# Nanobody substitutions against an ankyrin repeat target

## The target and the starting design

The target is a mammalian protein, the product of cDNA FLJ38764, highly similar to ankyrin repeat domain-containing protein 10; the chain used here may be a single domain of it. Ankyrin repeats are short helical units that stack side by side.

Target sequence: MSAAGAGAGVEAGFSSEELLSLRFPLHRACRDGDLATLCSLLQQTPHAHLASEDSFYGWTPVHWAAHFGKLECLVQLVRAGATLNVSTTRYAQTPAHIAAFGGHPQCLVWLIQAGMASA

The binder is a nanobody, a single antibody domain that reaches its target through three variable loops, CDR1 to CDR3.

Starting binder sequence: QVQLVESGGGLVQAGDSLRLSCAASGRTFSTKAVAWFRQAPGKEREFVAAIIISSGSTYYADSVRGRFTISKDNAKNTVNLRMNSLKSEDTAIYYCAASDGVDPRYIEEAIMYSYWGQGTQVTVSS

Backbone model:
């Protein structure tokens, strides 16, 4: 019952965790709530890369932070210019949908409120 | 902030039973899923079993279905893996892992788990 069918590609010689760390460090920092690493990476990250989809699920860093309930990471991503209402390419999932799916009402409320303020 | 410590590993003979425990503490309301993975020498880490904390729903790899049982003990704040009818192929380091998110579609994916114990060795001799 692997999620390999979610469009993830595994490079030869790398486990999924190694690939996440090597190719998607921003996403991993958001999964883990590693705010120090996130902030360090954001200093080096071009604005266009804030919406990069991973090769596993097509999630952006905002989706990872939302799914795992990492509110402080969400705040820092938005402060760095990440778009809140980006839908994933594969399943058209918004960050709010992912926060609800992950069971994180504080992130869901924050995302709704931040989206209303920008509207 | 979730701290995981495994216990209960050891050397047993084929056909024996063993019970692993994972003590999970810290932010209990943020932990949504707990799983066991295992890694044999020279092999990739593979999914064994998972439990969704809120619903109690359980998931098993095909190789262990019917032999292993994952359960939670709310009084002790532990997640346990009872392993019956052990085979030499079950020899591995067993890791407890926890996630702050839950998605049944990806419950078997190691990258969905942020918190990992140090592992406990299970060795099944013939």
């Amino acid at each position: 019952m692997s999620a390999a069918g979610a469009g993830a590609g595994v490079e030869a010689g790398f486990s999924s965790e190694e690939l996440l760390s090597l190719r998607f460090p921003l996403h991993r920092a958001c999964r883990d709530g590693d705010l120090a690493t996130l902030c360090s990476l954001l200093q080096q990250t071009p604005h266009a890369h804030l919406a990069s989809e991973d090769s596993f699920y097509g999630w952006t860093p905002v989706h990872w932070a939302a799914h795992f309930g990492k509110l402080e990471c969400l705040v820092q991503l938005v402060r760095a210019g990440a778009t809140l209402n980006v839908s994933t390419t594969r399943y058209a999932q918004t960050p709010a949908h992912i926060a609800a799916f992950g069971g994180h009402p504080q992130c869901l409320v924050w995302l709704i409120q931040a989206g209303m303020a920008s509207a | 902030q979730v701290q995981l410590v495994e216990s209960g590993g050891g050397l047993v003979q084929a056909g024996d039973s063993l019970r692993l425990s994972c003590a999970a503490s810290g932010r209990t309301f943020s932990t949504k899923a707990v799983a066991w993975f295992r890694q044999a020498p020279g092999k990739e880490r593979e999914f064994v079993a998972a439990i969704i904390i809120s619903s109690g729903s359980t998931y098993y790899a095909d190789s262990v279905r019917g032999r292993f049982t994952i359960s939670k003990d709310n009084a002790k704040n532990t997640v346990n893996l009872r392993m019956n009818s052990l085979k030499s192929e079950d020899t591995a380091i067993y890791y407890c892992a926890a996630s702050d998110g839950v998605d049944p579609r990806y419950i078997e994916e190691a990258i969905m788990y942020s918190y990992w114990g140090q592992g406990t060795q299970v060795t099944v001799s013939s």

Residues are numbered sequentially along each chain as shown, not by an antibody scheme. Every structure here is a model, and every verdict on binding comes from a computed judgment of the interface, not from an experiment.

The starting design leans on its long CDR3. Binder Ile111 and Met112 sit among the target's aromatic residues, including Tyr57 and Trp64. Binder Tyr106 lies against target Tyr57 and Trp59. Binder Asp100 forms a salt bridge with target Lys70, and binder Ser114 hydrogen-bonds with target Arg31 and Asp32. From CDR1, binder Lys32 hydrogen-bonds to the backbone of target Gly103 and lies against His104. CDR2 makes no notable contact.

## Ala110→Val

Here Ala110→Val is predicted to raise binding. Residue 110 is in CDR3, beside the well-buried Ile111. Alanine has no steady contact with the target; valine lightly meets target Ser16 and Glu17. The larger nonpolar side chain probably fills a little more space at this edge, though the new contact is slight. This design becomes the current lead.

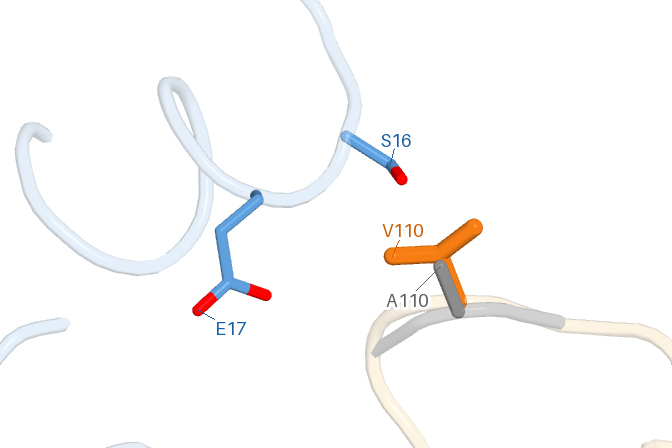
Close-up of Ala110→Val, with the old side chain in gray, the new one in orange and target residues Ser16 and Glu17 in blue. In every panel, a dashed line is a polar contact in that particular model; the text counts only contacts that most of the models share.

## Glu109→Asp

Mutant Glu109→Asp; predicted target binding enhanced. This CDR3 residue is next to the valine just introduced. Glutamate only grazes target Tyr57, whereas aspartate hydrogen-bonds to it. Both side chains are negatively charged, so the difference is length: the shorter acid appears to suit the space beside this tyrosine better. The substitution is carried forward in the new current lead.

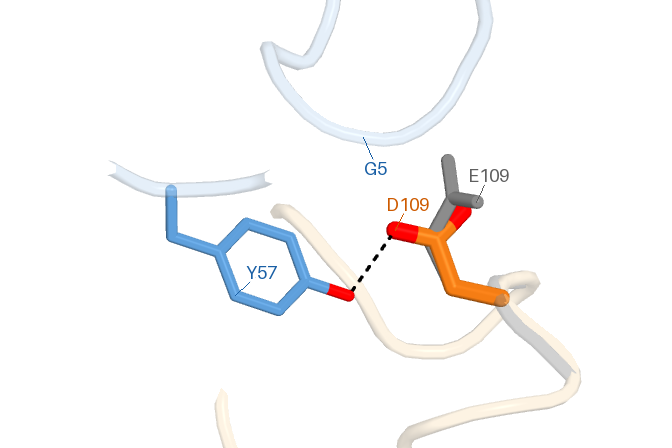
Close-up of Glu109→Asp with target residues Gly5 and Tyr57.

## Tyr106→His

Swapped into the current lead, the Tyr106→His change is predicted to leave binding to the target about the same. Tyrosine at this CDR3 position lies against target Tyr57 and Trp59; histidine keeps the first contact and loses the second. A backbone hydrogen bond from binder Val102 to target His67 also disappears. Histidine is still a flat ring, which may be enough to hold the contact with Tyr57. The current lead stays as it was.

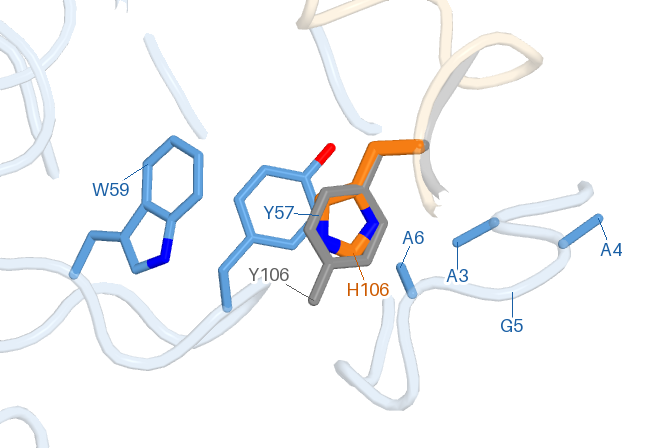
Close-up of Tyr106→His with target residues Ala3, Ala4, Gly5, Ala6, Tyr57 and Trp59.

## Tyr106→Phe with Tyr113→Gly

Once Tyr106→Phe and Tyr113→Gly are made together, the predicted interaction with the target is severely undermined. The model no longer settles on a trustworthy placement, so there are no new contacts to compare. In the current lead, binder Tyr106 lies against target Tyr57 and Trp59, while binder Tyr113 makes only light contact with target Arg31. Phenylalanine keeps the aromatic ring, and glycine removes a whole side chain, but this pair alone cannot assign the blame. The current lead is kept.

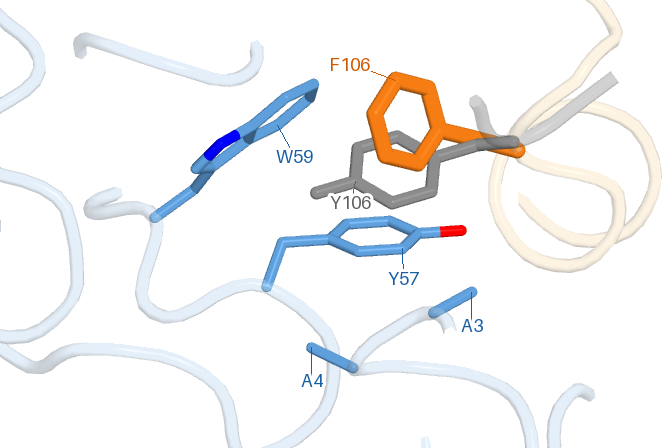
Close-up of Tyr106→Phe, the variant laid onto the earlier design's pose, with target residues Ala3, Ala4, Tyr57 and Trp59.

## Tyr113→Thr

Affinity for the target after Tyr113→Thr: much reduced, by prediction. Again the model finds no dependable placement, this time with residue 113 as the only change. Losing this tyrosine is therefore enough to spoil the predicted complex. Its light touch on target Arg31 does not explain so large a drop. Perhaps the big aromatic side chain helps CDR3 hold its shape, a role neither threonine nor glycine could fill. The current lead is unchanged.

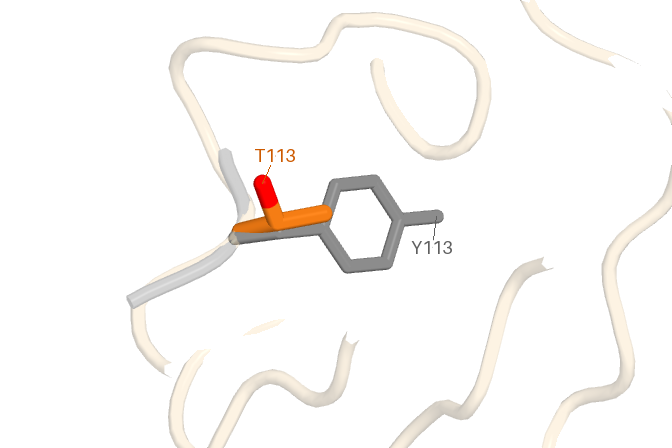
Close-up of Tyr113→Thr, the variant laid onto the earlier design's pose, with no target residue close enough to be drawn.

## Ser114→Ala

One would expect the Ser114→Ala variant, compared with the current lead, to bind the target about as tightly. Near the end of CDR3, serine hydrogen-bonds with target Arg31 and Asp32. Alanine cannot do so through its side chain, but it rests against Arg31. That small contact may offset the lost polar ones. The current lead stays in place.

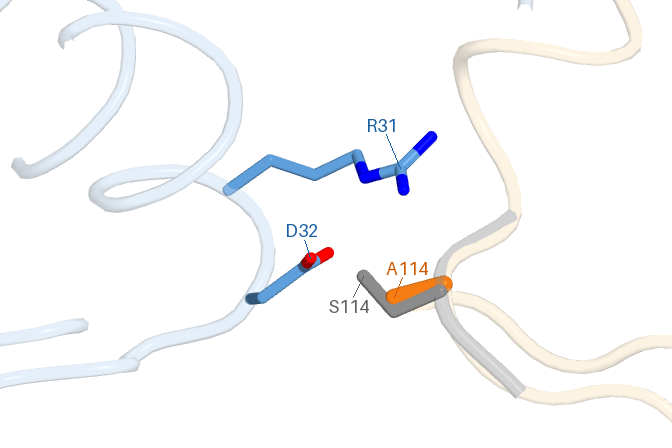
Close-up of Ser114→Ala with target residues Arg31 and Asp32.

## Tyr115→Phe

Here Tyr115→Phe is predicted to keep binding about steady. In the current lead, this CDR3 tyrosine only brushes target Lys70, and phenylalanine has no steady contact at all. The substitution removes just the hydroxyl group, which seems to contribute little here. The current lead does not change.

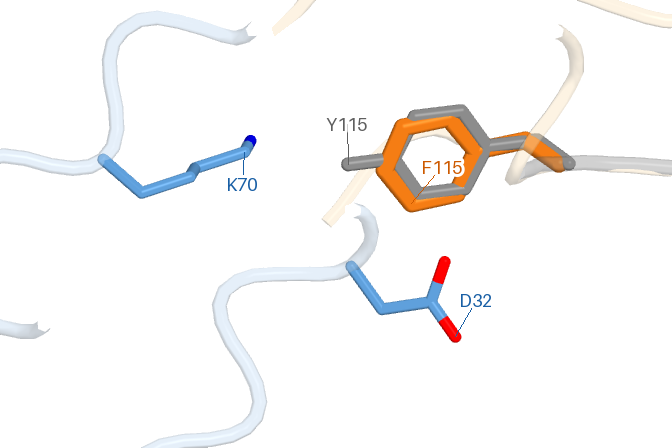
Close-up of Tyr115→Phe with target residues Asp32 and Lys70.

## Asp100→Ile with Val110→Ile

Mutant Asp100→Ile with Val110→Ile; predicted target binding sharply diminished. Aspartate at 100 has a salt bridge with target Lys70, contact with Phe68 and a backbone hydrogen bond to His104. Isoleucine keeps the last two but cannot pair with the lysine's charge. At 110, the slightly larger isoleucine loses valine's light contact with Ser16 and Glu17. Binder Arg105 gains a hydrogen bond to target Gln93, while binder Lys32 no longer rests on His104. A greasy side chain at 100 may be part of the problem, but the pair leaves the cause open. The current lead is retained.

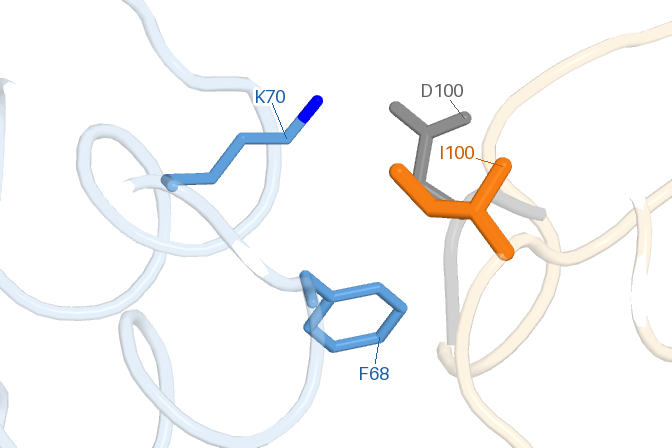
Close-up of Asp100→Ile with target residues Phe68 and Lys70.

## Ile111→Val

Swapped into the current lead, the Ile111→Val change is predicted not to alter binding to the target appreciably. Isoleucine sits in a pocket lined by target Ser16, Glu17, Leu20, Phe56, Tyr57 and Trp64. Valine, slightly smaller and still nonpolar, keeps all of these except Glu17, along with the backbone hydrogen bond to Arg31. That similarity probably accounts for the result. The current lead remains.

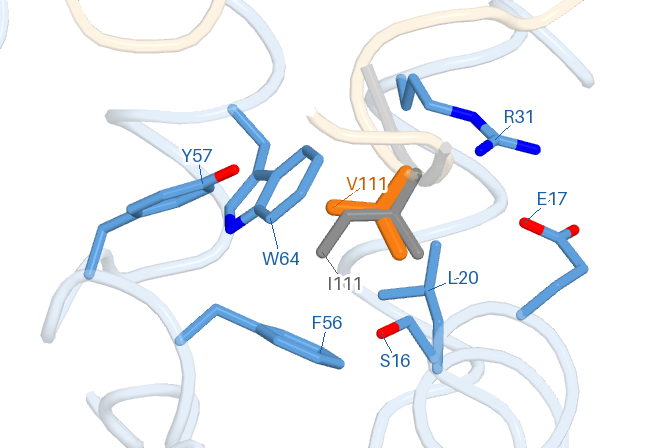
Close-up of Ile111→Val with target residues Ser16, Glu17, Leu20, Arg31, Phe56, Tyr57 and Trp64.

## Ser114→Tyr

Once Ser114→Tyr is made, the predicted interaction with the target is undermined. Serine's hydrogen bonds with target Arg31 and Asp32 give way to tyrosine lying against Asp32. Alanine at this position also gives up those bonds, at no clear predicted cost, so size is the likelier difficulty: the bulky ring may crowd this spot. The current lead stands.

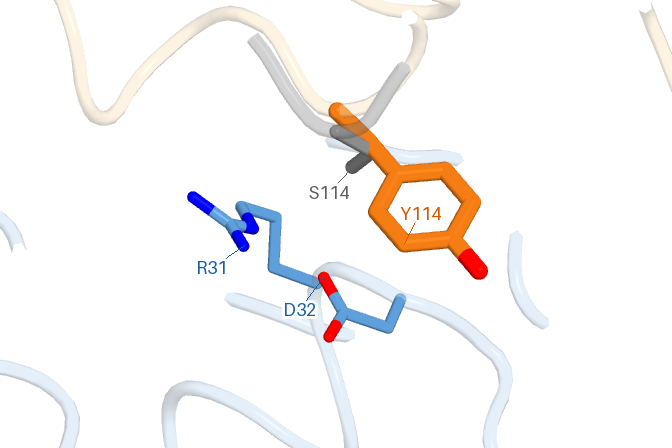
Close-up of Ser114→Tyr with target residues Arg31 and Asp32.

## Ser57→Thr

Affinity for the target after Ser57→Thr: about unchanged, by prediction. Residue 57 of the binder is in CDR2, and neither serine nor threonine has a steady contact with the target. A small polar side chain replaces another away from the interface, so little effect is unsurprising. The current lead is kept.

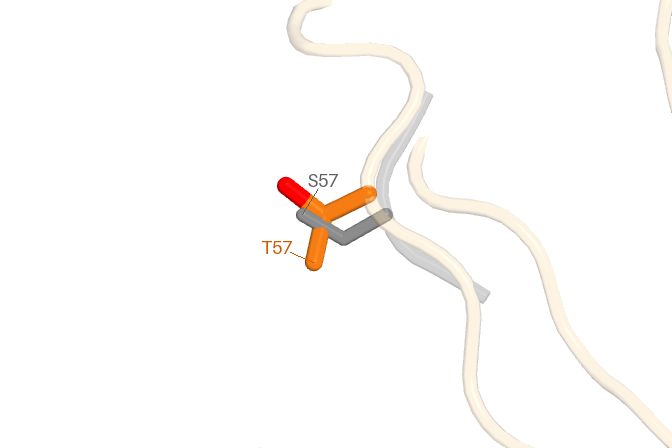
Close-up of Ser57→Thr, with no target residue close enough to be drawn.

## Val102→Tyr

One would expect the Val102→Tyr variant, compared with the current lead, to bind the target about as tightly. The recorded contact at this CDR3 position is a hydrogen bond from the binder's backbone to target His67, and it survives the substitution. Tyrosine's much larger side chain adds no notable contact of its own. The current lead is unchanged.

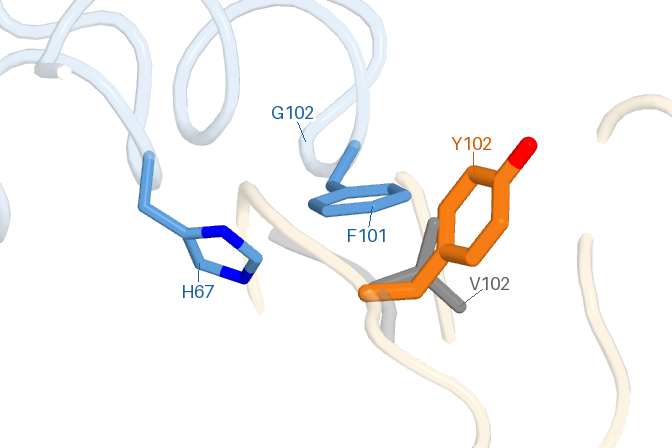
Close-up of Val102→Tyr with target residues His67, Phe101 and Gly102.

## Ser99→Glu with Asp100→Tyr

Here Ser99→Glu with Asp100→Tyr is predicted to lower binding greatly. Glutamate at 99 rests more fully on target Phe68 than serine does. Tyrosine at 100 lies against His104 but loses aspartate's salt bridge with Lys70, its contact with Phe68 and its backbone hydrogen bond to His104. Binder Lys32 also loses both its contacts, with Gly103 and His104. A bulky ring at 100 may disturb this corner, though the two substitutions are not separated. The current lead stays.

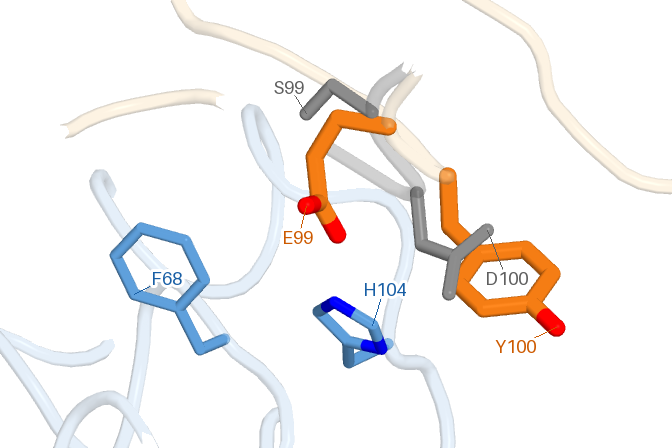
Close-up of Ser99→Glu and Asp100→Tyr, the old binder laid onto the new pose, with target residues Phe68 and His104.

## Tyr106→Val with Asp109→Thr

Mutant Tyr106→Val with Asp109→Thr; predicted target binding strongly diminished. Valine at 106 still touches target Tyr57 but not Trp59. Threonine at 109 rests against Tyr57 without aspartate's hydrogen bond. Histidine at 106 also gives up Trp59 with little predicted effect, so that loss alone is a poor explanation. Removing the acid at 109 may matter more, but the pair does not prove it. The current lead is retained.

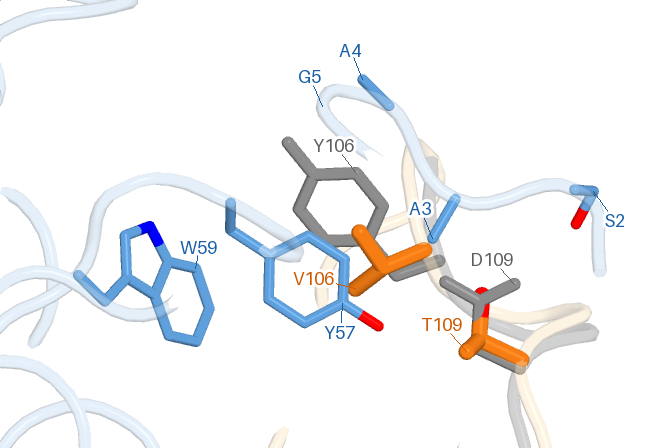
Close-up of Tyr106→Val and Asp109→Thr with target residues Ser2, Ala3, Ala4, Gly5, Tyr57 and Trp59.

## Asp100→Ser with Tyr106→Asn

Swapped into the current lead, the Asp100→Ser and Tyr106→Asn changes together are predicted to boost binding to the target. Serine gives up the salt bridge with Lys70 but hydrogen-bonds to the backbone of target Phe68, and the backbone hydrogen bond to His104 remains. Asparagine keeps contact with Tyr57 and loses Trp59. Small polar side chains seem to be welcome here, although neither substitution can claim the gain alone. This design becomes the current lead.

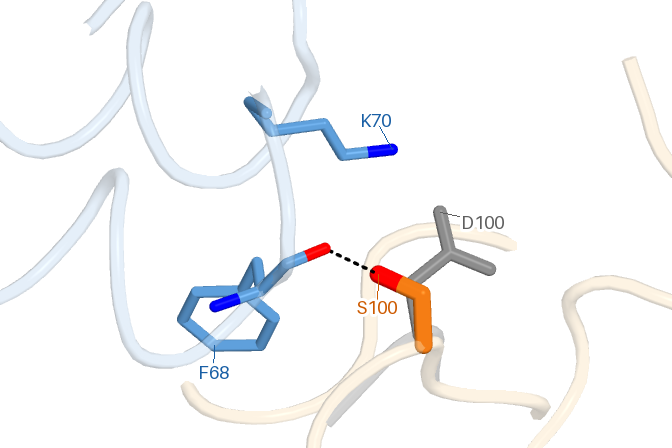
Close-up of Asp100→Ser with target residues Phe68 and Lys70.

## The final design

The best design overall carries Asp100→Ser, Tyr106→Asn, Glu109→Asp and Ala110→Val. Its predicted improvement over the starting design is large, and its modelled interface is confident.

Final binder sequence: QVQLVESGGGLVQAGDSLRLSCAASGRTFSTKAVAWFRQAPGKEREFVAAIIISSGSTYYADSVRGRFTISKDNAKNTVNLRMNSLKSEDTAIYYCAASSGVDPRNIEDVIMYSYWGQGTQVTVSS

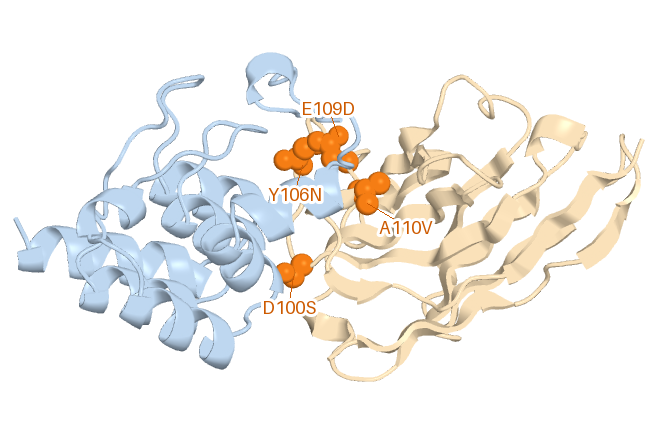
The whole final complex, with the target in pale blue, the binder in pale orange and the side chains that differ from the start as orange spheres.

## What this target wants from a binder

The predictions favor a CDR3 with a nonpolar center and small or polar neighbors. Binder position 111 carries the center: it needs a branched nonpolar side chain, isoleucine or valine, for the pocket around target Leu20, Phe56 and Tyr57. Met112 adds contacts with Tyr57, Trp64 and Phe68, but no replacement was tried there.

At 109, aspartate is favored over glutamate for its hydrogen bond to target Tyr57; threonine appears only in a poor pair. At 110, valine is favored over alanine, while isoleucine remains unresolved. Position 100 seems to suit a small polar residue, and isoleucine and tyrosine there are best avoided, with the caution that every substitution at 100 came with another. Position 106 is tolerant: histidine is roughly neutral, and asparagine belongs to the best design.

Keep Tyr113, whose loss is predicted to be very costly even though it barely meets the target. Keep 114 small, as serine or alanine, and avoid tyrosine. Lys32, reaching target Gly103 and His104, is worth preserving, though it was never tested directly.

Finally, counting contacts can mislead. The Val102 backbone hydrogen bond to target His67 is absent from several designs predicted to be neutral, and from the best one.